# Mutations in a minibinder against a *Pseudalkalibacillus caeni* cell wall hydrolase

The target is a cell wall hydrolase from *Pseudalkalibacillus caeni*.

Target sequence: MLVPATNVSAASLLKTGSSGEDVATLQTQLHKMGFFKTTVNGYYDRVTKQAIEKFQKERGLVVDGIAGPMTLGAVENINEIAHIVHGEARGETYEGQVAVAAVILNRVESDKFPDSIKNVIYQENAFSAVNDGQYRLPPDHYAYRATIDALNGWDPSRGSTYYYNPDIATDEWIFTRTTVKSIHNHVFAR

Starting binder: DLWEFITRQIPEVQNIGASWKKKREAVEELKRILADPDSGLTEEQKEYLRKAIRAFEEAEKRRKR

Here is the predicted structure of the unmutated complex.
């Protein structure tokens, strides 16, 4: 599904000359991902355009330096995964954070799960961080970078679609899953 | 305009949140539309679709390597 029923407005399209809170938010997100490398100033300038072009190329989007609906949607998908990674795995090793991001992506590719990032993340009881509000914490740079590394193909979970902490988990069903590997506090499984 | 076309008509090929299967299906539909002389697309719209297909196919190649 494309952008939800909310219409793409002029505020949803950012380009050279745009300014305001939406631009500052975009610059902050791109900075955390490593695409924007100067001071966040809320002005869509040449440096912002160049960061967007690099992002678009890396994500397989049309490279035009314009943050239109498809580009903003991609940024939001990455932001959503980063929130989960931060909420679920901020105390894990970096490899463990990449693995959590990869589990989300593996679910999207599996016929056993919803076929979009948003629906995987908001599937009932899929991620405790959604239920307990941990996903509302602003993700750090590591969570964004881990998300990017997973999107670029690094899957330390080796195809896993589940993970759990065996010292905390109480759902007997999860223990019946086929263990793939352990990374720090998490067991990754299918 | 072009942005209205992009937003409403051809969403999935550039949706990084969709599975690769759904994106491939969308690309095949775009190719069919581009091949249809009766599609009613402007040249600007056709060129955008061609760019979107190329961008997807380059990303797909990187994934498979």

All structures and outcomes here are computed predictions, not laboratory measurements.

## Candidate 1: threonine 7 to tryptophan, tryptophan 20 to phenylalanine, arginine 62 to leucine

In predicted binding, this mutant looks like a large step backward from the starting binder, which remains the working design. The binder's new Trp7 reaches target Gly73, but Phe20 loses tryptophan's packing and backbone hydrogen bond with target Glu109. Leu62 cannot replace arginine's hydrogen bond to the backbone of target Lys57. The pose also shifts, and no single mutation can be blamed.

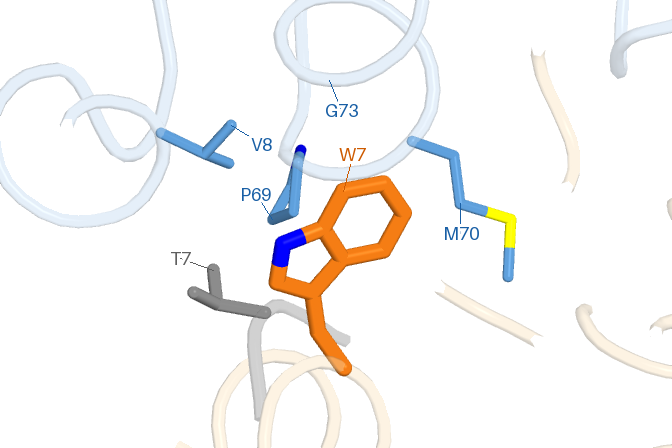
Threonine 7 to tryptophan near target Pro69, Met70 and Gly73, with the old binder overlaid on the new pose (old side chain gray, new orange, target residues blue). Only one of the repeated predictions is pictured each time, with dashes for its possible hydrogen bonds; some don't hold up in repeat predictions, and the text doesn't count them.

## Candidate 2: arginine 8 to serine, serine 19 to valine, alanine 52 to tryptophan

If the binder takes on these mutations, its engagement is predicted to be severely impaired. Val19 retains serine's contacts with target Val108 and Glu109, while Trp52 meets target Met70 in a different pose. The bulky indole may force that rearrangement, although its effect is not isolated.

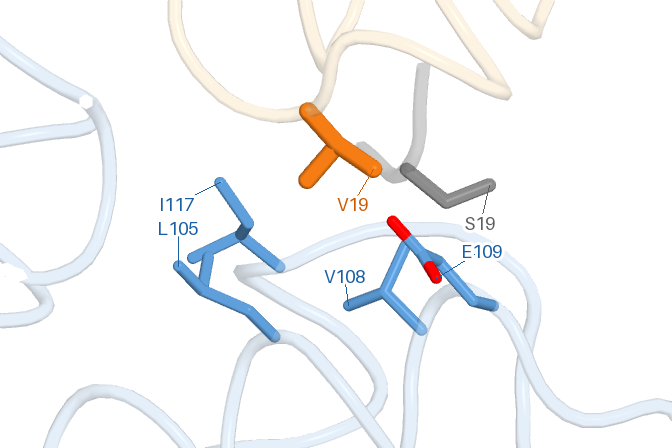
Serine 19 to valine near target Val108 and Glu109, with the old binder overlaid on the new pose.

## Candidate 3: proline 11 to glutamate, lysine 64 to isoleucine

The predicted binding outcome, relative to the working design, is a wash. Glu11 rests against target Met70, which proline only grazed, and Ile64 forms a backbone hydrogen bond with target Asn152. The shifted pose pulls binder Trp3 off target Leu13, Ile66 and Pro69, possibly offsetting these additions.

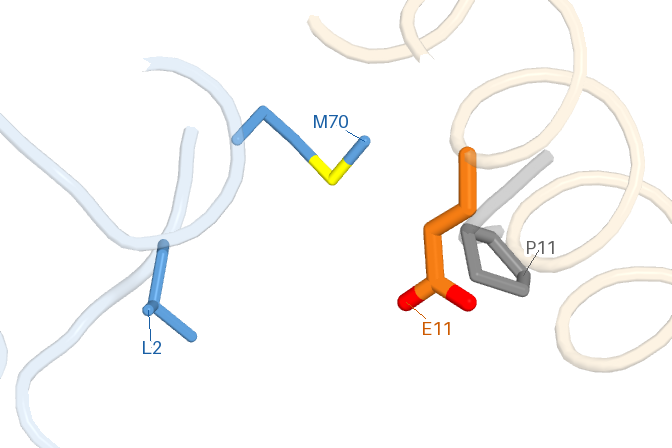
Proline 11 to glutamate beside target Leu2 and Met70.

## Candidate 4: glutamine 14 to phenylalanine, alanine 52 to valine, arginine 63 to glycine

As modelled, this mutant is a step backward. Phe14 still touches target Met70 but gives up glutamine's contact with target Leu61 and its hydrogen bond to the Val62 backbone. A phenyl ring cannot supply that bond, which may contribute, and glycine may also loosen the binder's third helix.

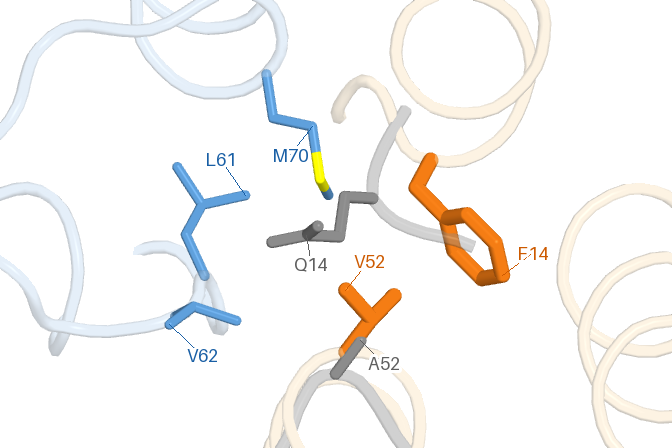
Glutamine 14 to phenylalanine and alanine 52 to valine near target Leu61, Val62 and Met70.

## Candidate 5: proline 11 to glycine, glutamate 12 to leucine, glycine 17 to leucine

With these mutations, engagement is expected to be much weaker. Binder Gly17 forms backbone hydrogen bonds with target Asn77 and Ile117, whereas Leu17 touches both without bonding. A side chain here probably keeps the loop's backbone from approaching closely enough.

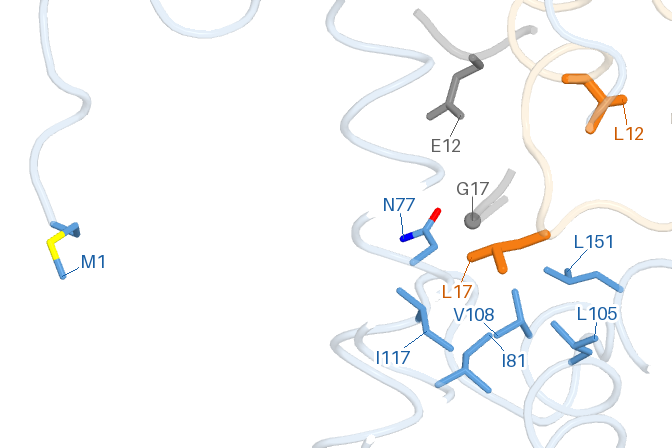
Glycine 17 to leucine and glutamate 12 to leucine, with target Asn77, Val108 and Ile117.

## Candidate 6: phenylalanine 5 to arginine, proline 11 to glutamate, tryptophan 20 to arginine

The computed binding outcome is a gain, and this candidate becomes the working design. Arg20 keeps tryptophan's contacts with target Glu109 and adds a salt bridge to its carboxylate. Glu11 lies against target Met70, while Arg5 has no stable partner. As the pose shifts, binder Arg62 and Arg63 settle against target Lys57 and Asn152, and binder Trp3 again loses contacts. Charge pairing plausibly helps, but the gain belongs to the three mutations together.

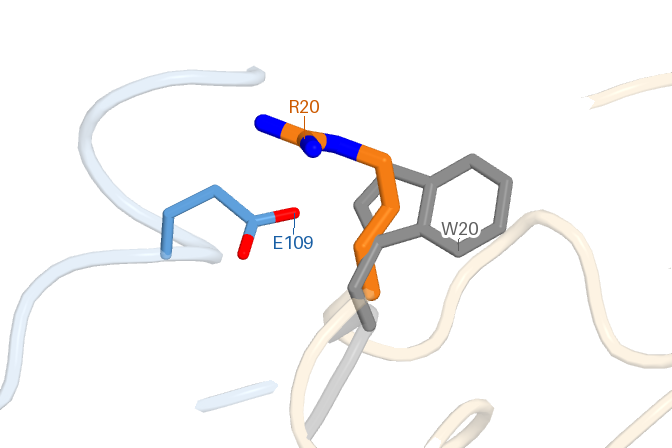
Tryptophan 20 to arginine beside target Glu109.

## Candidate 7: glutamine 14 to isoleucine, isoleucine 16 to serine, alanine 59 to histidine

This mutant looks like a major setback in predicted binding. Binder Ile16 sits among target Arg59, Ala74, Asn77 and Ile78, a pocket that serine seems too small to fill. Ile14 loses the hydrogen bond to target Val62, and binder Gly17 loses its bond to target Asn77. A new bond from His59 to the backbone of target Glu58 apparently cannot compensate.

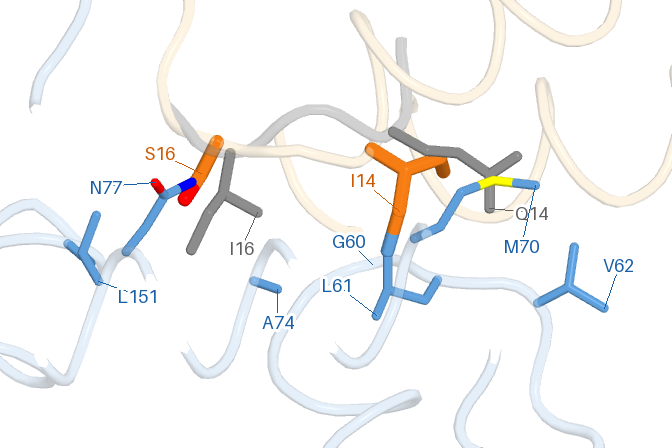
Isoleucine 16 to serine and glutamine 14 to isoleucine near target Val62, Met70, Ala74 and Asn77.

## Candidate 8: isoleucine 16 to tyrosine, glycine 17 to alanine

If the binder adopts this pair, its engagement is predicted to fall sharply. Tyr16 lies along target Gly73, Ala74 and Asn77, leaving Arg59 and Ile78. Its backbone bonds to target Asn77, but Ala17 loses both of glycine's hydrogen bonds. The loop seems to have little room for added bulk.

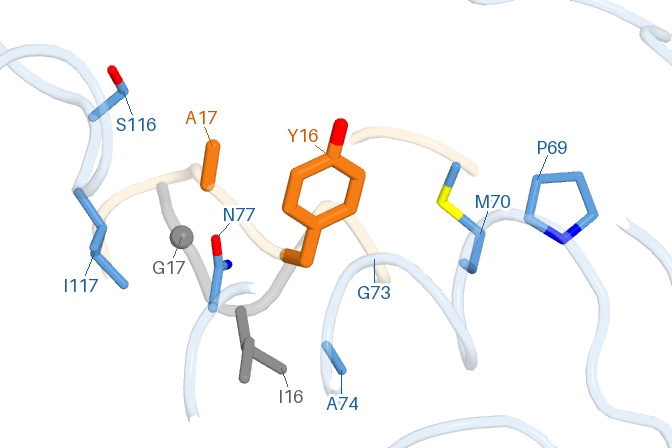
Isoleucine 16 to tyrosine and glycine 17 to alanine near target Gly73, Ala74, Asn77 and Ile117.

## Candidate 9: asparagine 15 to aspartate, arginine 20 to proline

Against the working design, the predicted outcome is a loss. Pro20, at the start of the second helix, still touches target Glu109 but lacks both the charge for a salt bridge and a backbone NH to donate a hydrogen bond. Binder Gly17 also loses its bond to target Ile117. Contacts at position 15 remain marginal, making proline the likelier cause.

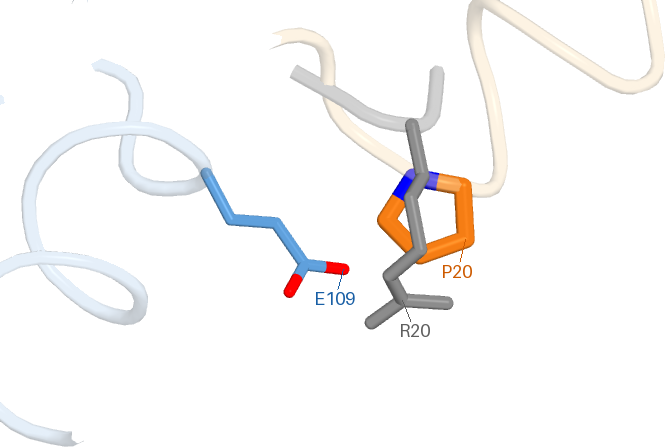
Arginine 20 to proline beside target Glu109.

## Candidate 10: arginine 20 to asparagine, alanine 55 to arginine

The modelled mutant looks like a step backward. Asn20 hydrogen-bonds to target Glu109 but offers no complementary charge. In the third helix, Arg55 trades alanine's contact with target Leu61 for Val62, and binder Tyr48 loses its own contact with Val62, which suggests crowding. Binder Gln14 also parts from target Met70.

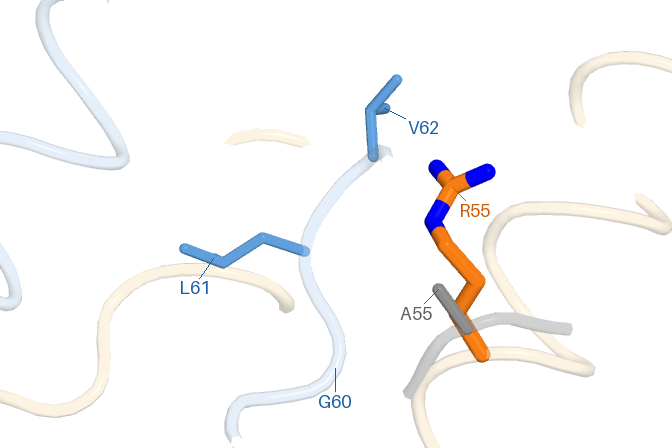
Alanine 55 to arginine near target Gly60, Leu61 and Val62.

## Candidate 11: isoleucine 16 to glutamine, alanine 52 to tyrosine

With this pair, engagement is expected to be preserved, and the working design stands. Gln16 stays against target Arg59 and Ala74 and bonds to the Arg59 backbone, so the pocket appears to accept a polar residue that finds a partner. Tyr52 takes over from binder Tyr48 against target Val62. Binder Arg20 loses its salt bridge without a net penalty.

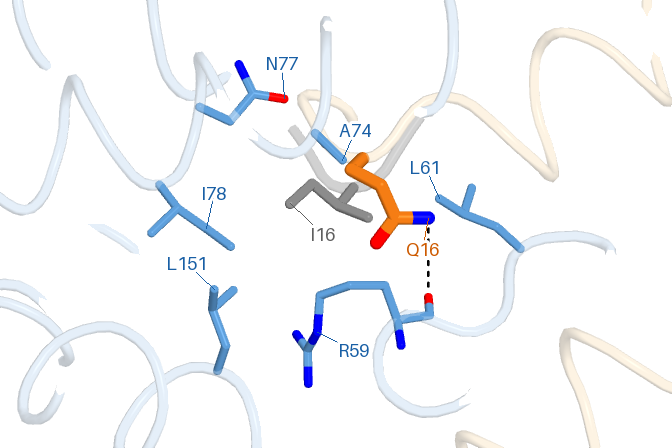
Isoleucine 16 to glutamine among target Arg59, Leu61 and Ala74.

## Candidate 12: isoleucine 16 to valine, serine 19 to valine, lysine 22 to glutamate

The computed result for binding is a loss. Glu22 forfeits lysine's salt bridge with target Asp115, as expected when an acid faces another acid. Val16 loses contact with target Asn77 and Ile78, and Val19 with target Glu109. The binder's Gly17 hydrogen bonds and Arg20 salt bridge also disappear, so charge reversal and a disturbed loop may both contribute.

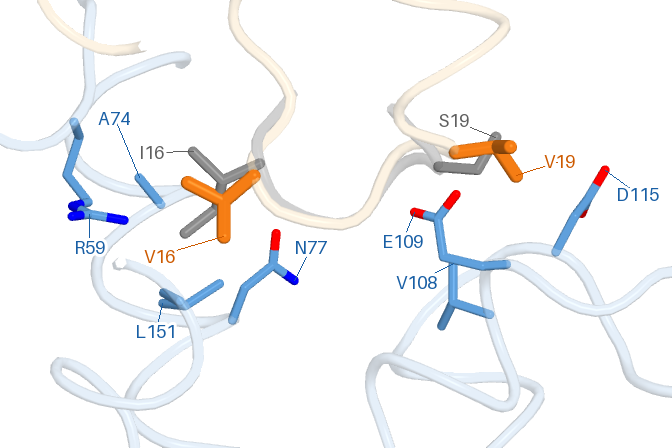
Isoleucine 16 to valine and serine 19 to valine near target Arg59, Ala74, Val108 and Glu109.

## Candidate 13: lysine 51 to phenylalanine, arginine 63 to tyrosine

In the predictions, this mutant is a step backward. Phe51 makes fuller contact with target Val62, and Tyr63 keeps arginine's contacts with target Asn152 and Gly153. These third-helix contacts do not explain the decline. Elsewhere, binder Ser19 and Arg20 lose packing against target Glu109, although Ser19 gains a hydrogen bond to it.

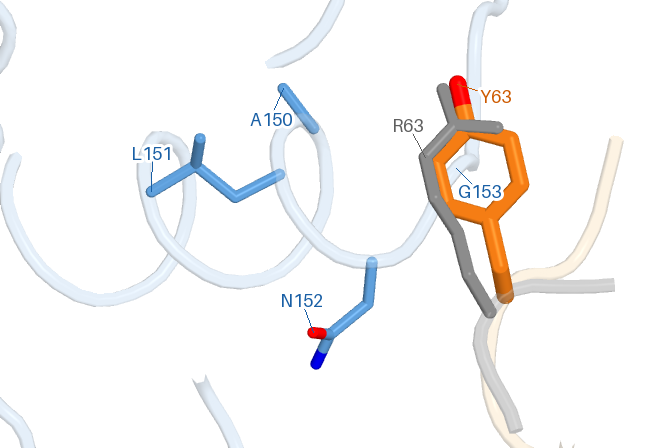
Arginine 63 to tyrosine near target Asn152 and Gly153.

## Candidate 14: arginine 20 to lysine, phenylalanine 56 to histidine

If the binder takes on these mutations, predicted engagement holds level, and neither is carried forward. Lys20 keeps the backbone hydrogen bond and packing with target Glu109 without a salt bridge, suggesting that the bridge is dispensable. His56, like phenylalanine, only brushes target Gly60.

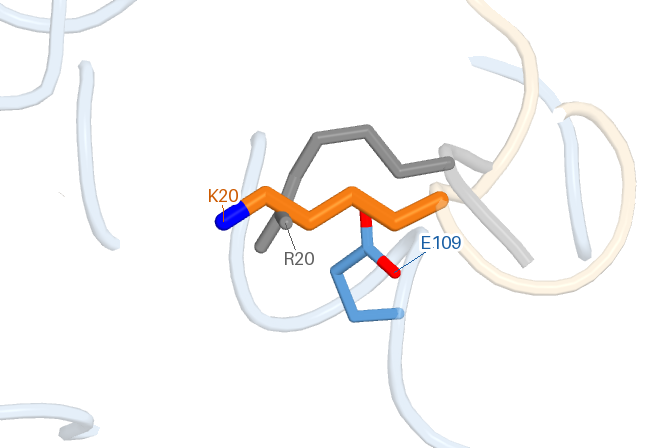
Arginine 20 to lysine beside target Glu109.

## Candidate 15: glutamate 11 to arginine, isoleucine 16 to leucine

Compared with the working design, the modelled outcome is a wash. Leu16 retains target Arg59, Ala74 and Ile78 and exchanges Asn77 for Leu151, consistent with a similarly sized hydrophobic residue filling the same space. Arg11 only skims target Met70, so glutamate's closer contact appears inessential.

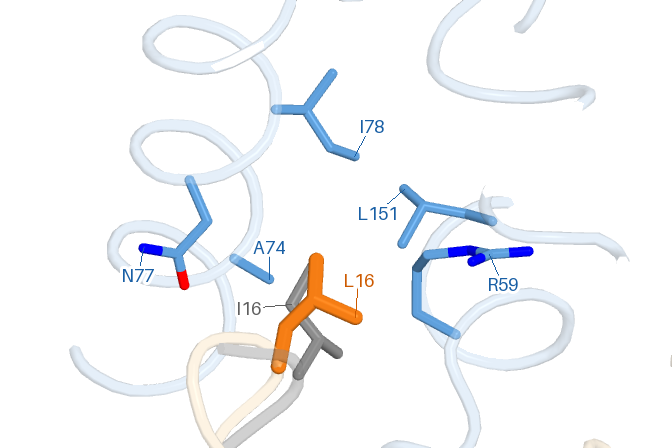
Isoleucine 16 to leucine among target Arg59, Ala74, Ile78 and Leu151.

## Candidate 16: serine 19 to glycine, arginine 20 to valine

This mutant looks like a large step backward in computed binding. Gly19 loses serine's close fit against target Val108 and Glu109 and may make the loop more flexible. Val20 keeps the backbone bond and packing with target Glu109, but not the salt bridge. Since candidate 14 tolerates losing that bridge, the missing serine or valine's short, uncharged side chain is a likelier cause.

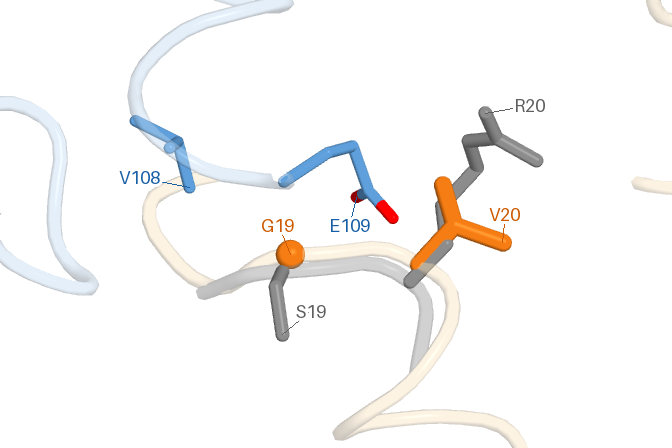
Serine 19 to glycine and arginine 20 to valine beside target Val108 and Glu109.

## Candidate 17: leucine 2 to valine, lysine 23 to arginine

With this pair, engagement is predicted to be enhanced, and both mutations enter the working design. In the second helix, Arg23 hydrogen-bonds to the backbone of target Arg59, whereas lysine has no lasting contact. Arginine's longer reach and multiple donors suit a backbone carbonyl. Position 2 makes no stable contact before or after, so Arg23 is the more plausible contributor, though it is not tested alone.

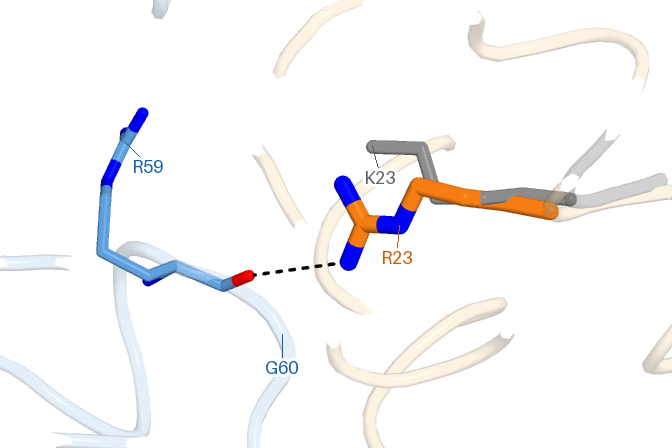
Lysine 23 to arginine near target Arg59 and Gly60.

## Candidate 18: glutamine 9 to leucine, arginine 24 to lysine, lysine 64 to isoleucine

The predicted binding outcome is essentially unchanged, and the working design stands. None of these binder positions engages the target consistently with either residue, which fits the neutral result.

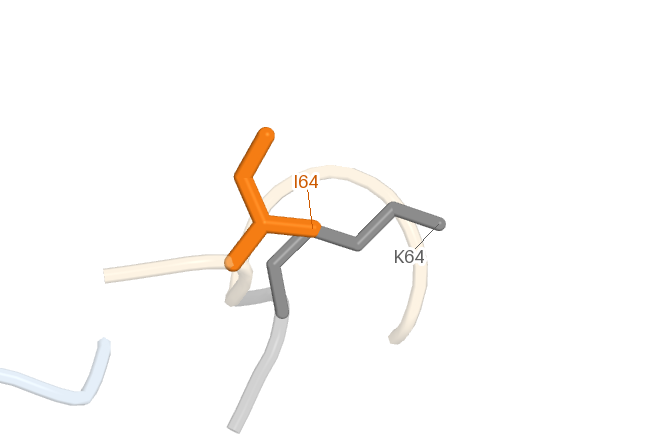
Lysine 64 to isoleucine, with no target residue near enough to draw.

## The final design

Candidate 17 is the best design overall, with far better predicted binding than the starting binder and a confidently modelled interface. It carries Arg5, Glu11 and Arg20 from candidate 6, together with Val2 and Arg23.

Final binder: DVWERITRQIEEVQNIGASRKKRREAVEELKRILADPDSGLTEEQKEYLRKAIRAFEEAEKRRKR

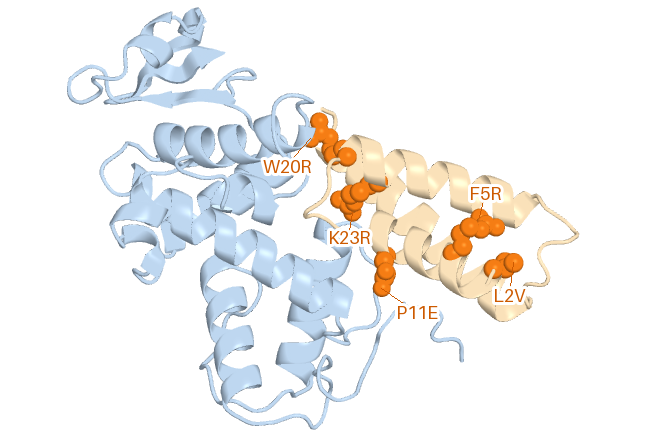
The final complex, with the target pale blue, the binder pale orange and side chains that differ from the start as orange spheres.

## What this target wants from a binder

Because every candidate combines mutations, preferences at single positions are inferences. The predictions favor a close-fitting segment from binder position 14 to 23. Gln14 supplies an amide for the backbone of target Val62. Position 16 suits a medium-sized side chain (isoleucine, leucine or glutamine) against target Arg59 and Ala74. Gly17 lets the backbone bond to target Asn77 and Ile117, and the small, polar Ser19 fits against target Val108 and Glu109.

In the second helix, the predictions favor long, basic residues: arginine or lysine at 20 for target Glu109, lysine at 22 for target Asp115, and arginine at 23 for the backbone of target Arg59. The third helix adds support, with aromatic Tyr48 and small Ala55 along target Gly60 to Val62, and Arg62 and Arg63 bonding to the backbones of target Lys57 and Leu151.

The predictions disfavor designs with a hydrophobic replacement at binder position 14, a smaller or aromatic residue at 16, a side chain at 17, or glycine or valine at 19. The same holds for proline, valine, asparagine or phenylalanine at 20, and an acid at 22. Extra packing elsewhere generally does not make up for disturbing this segment.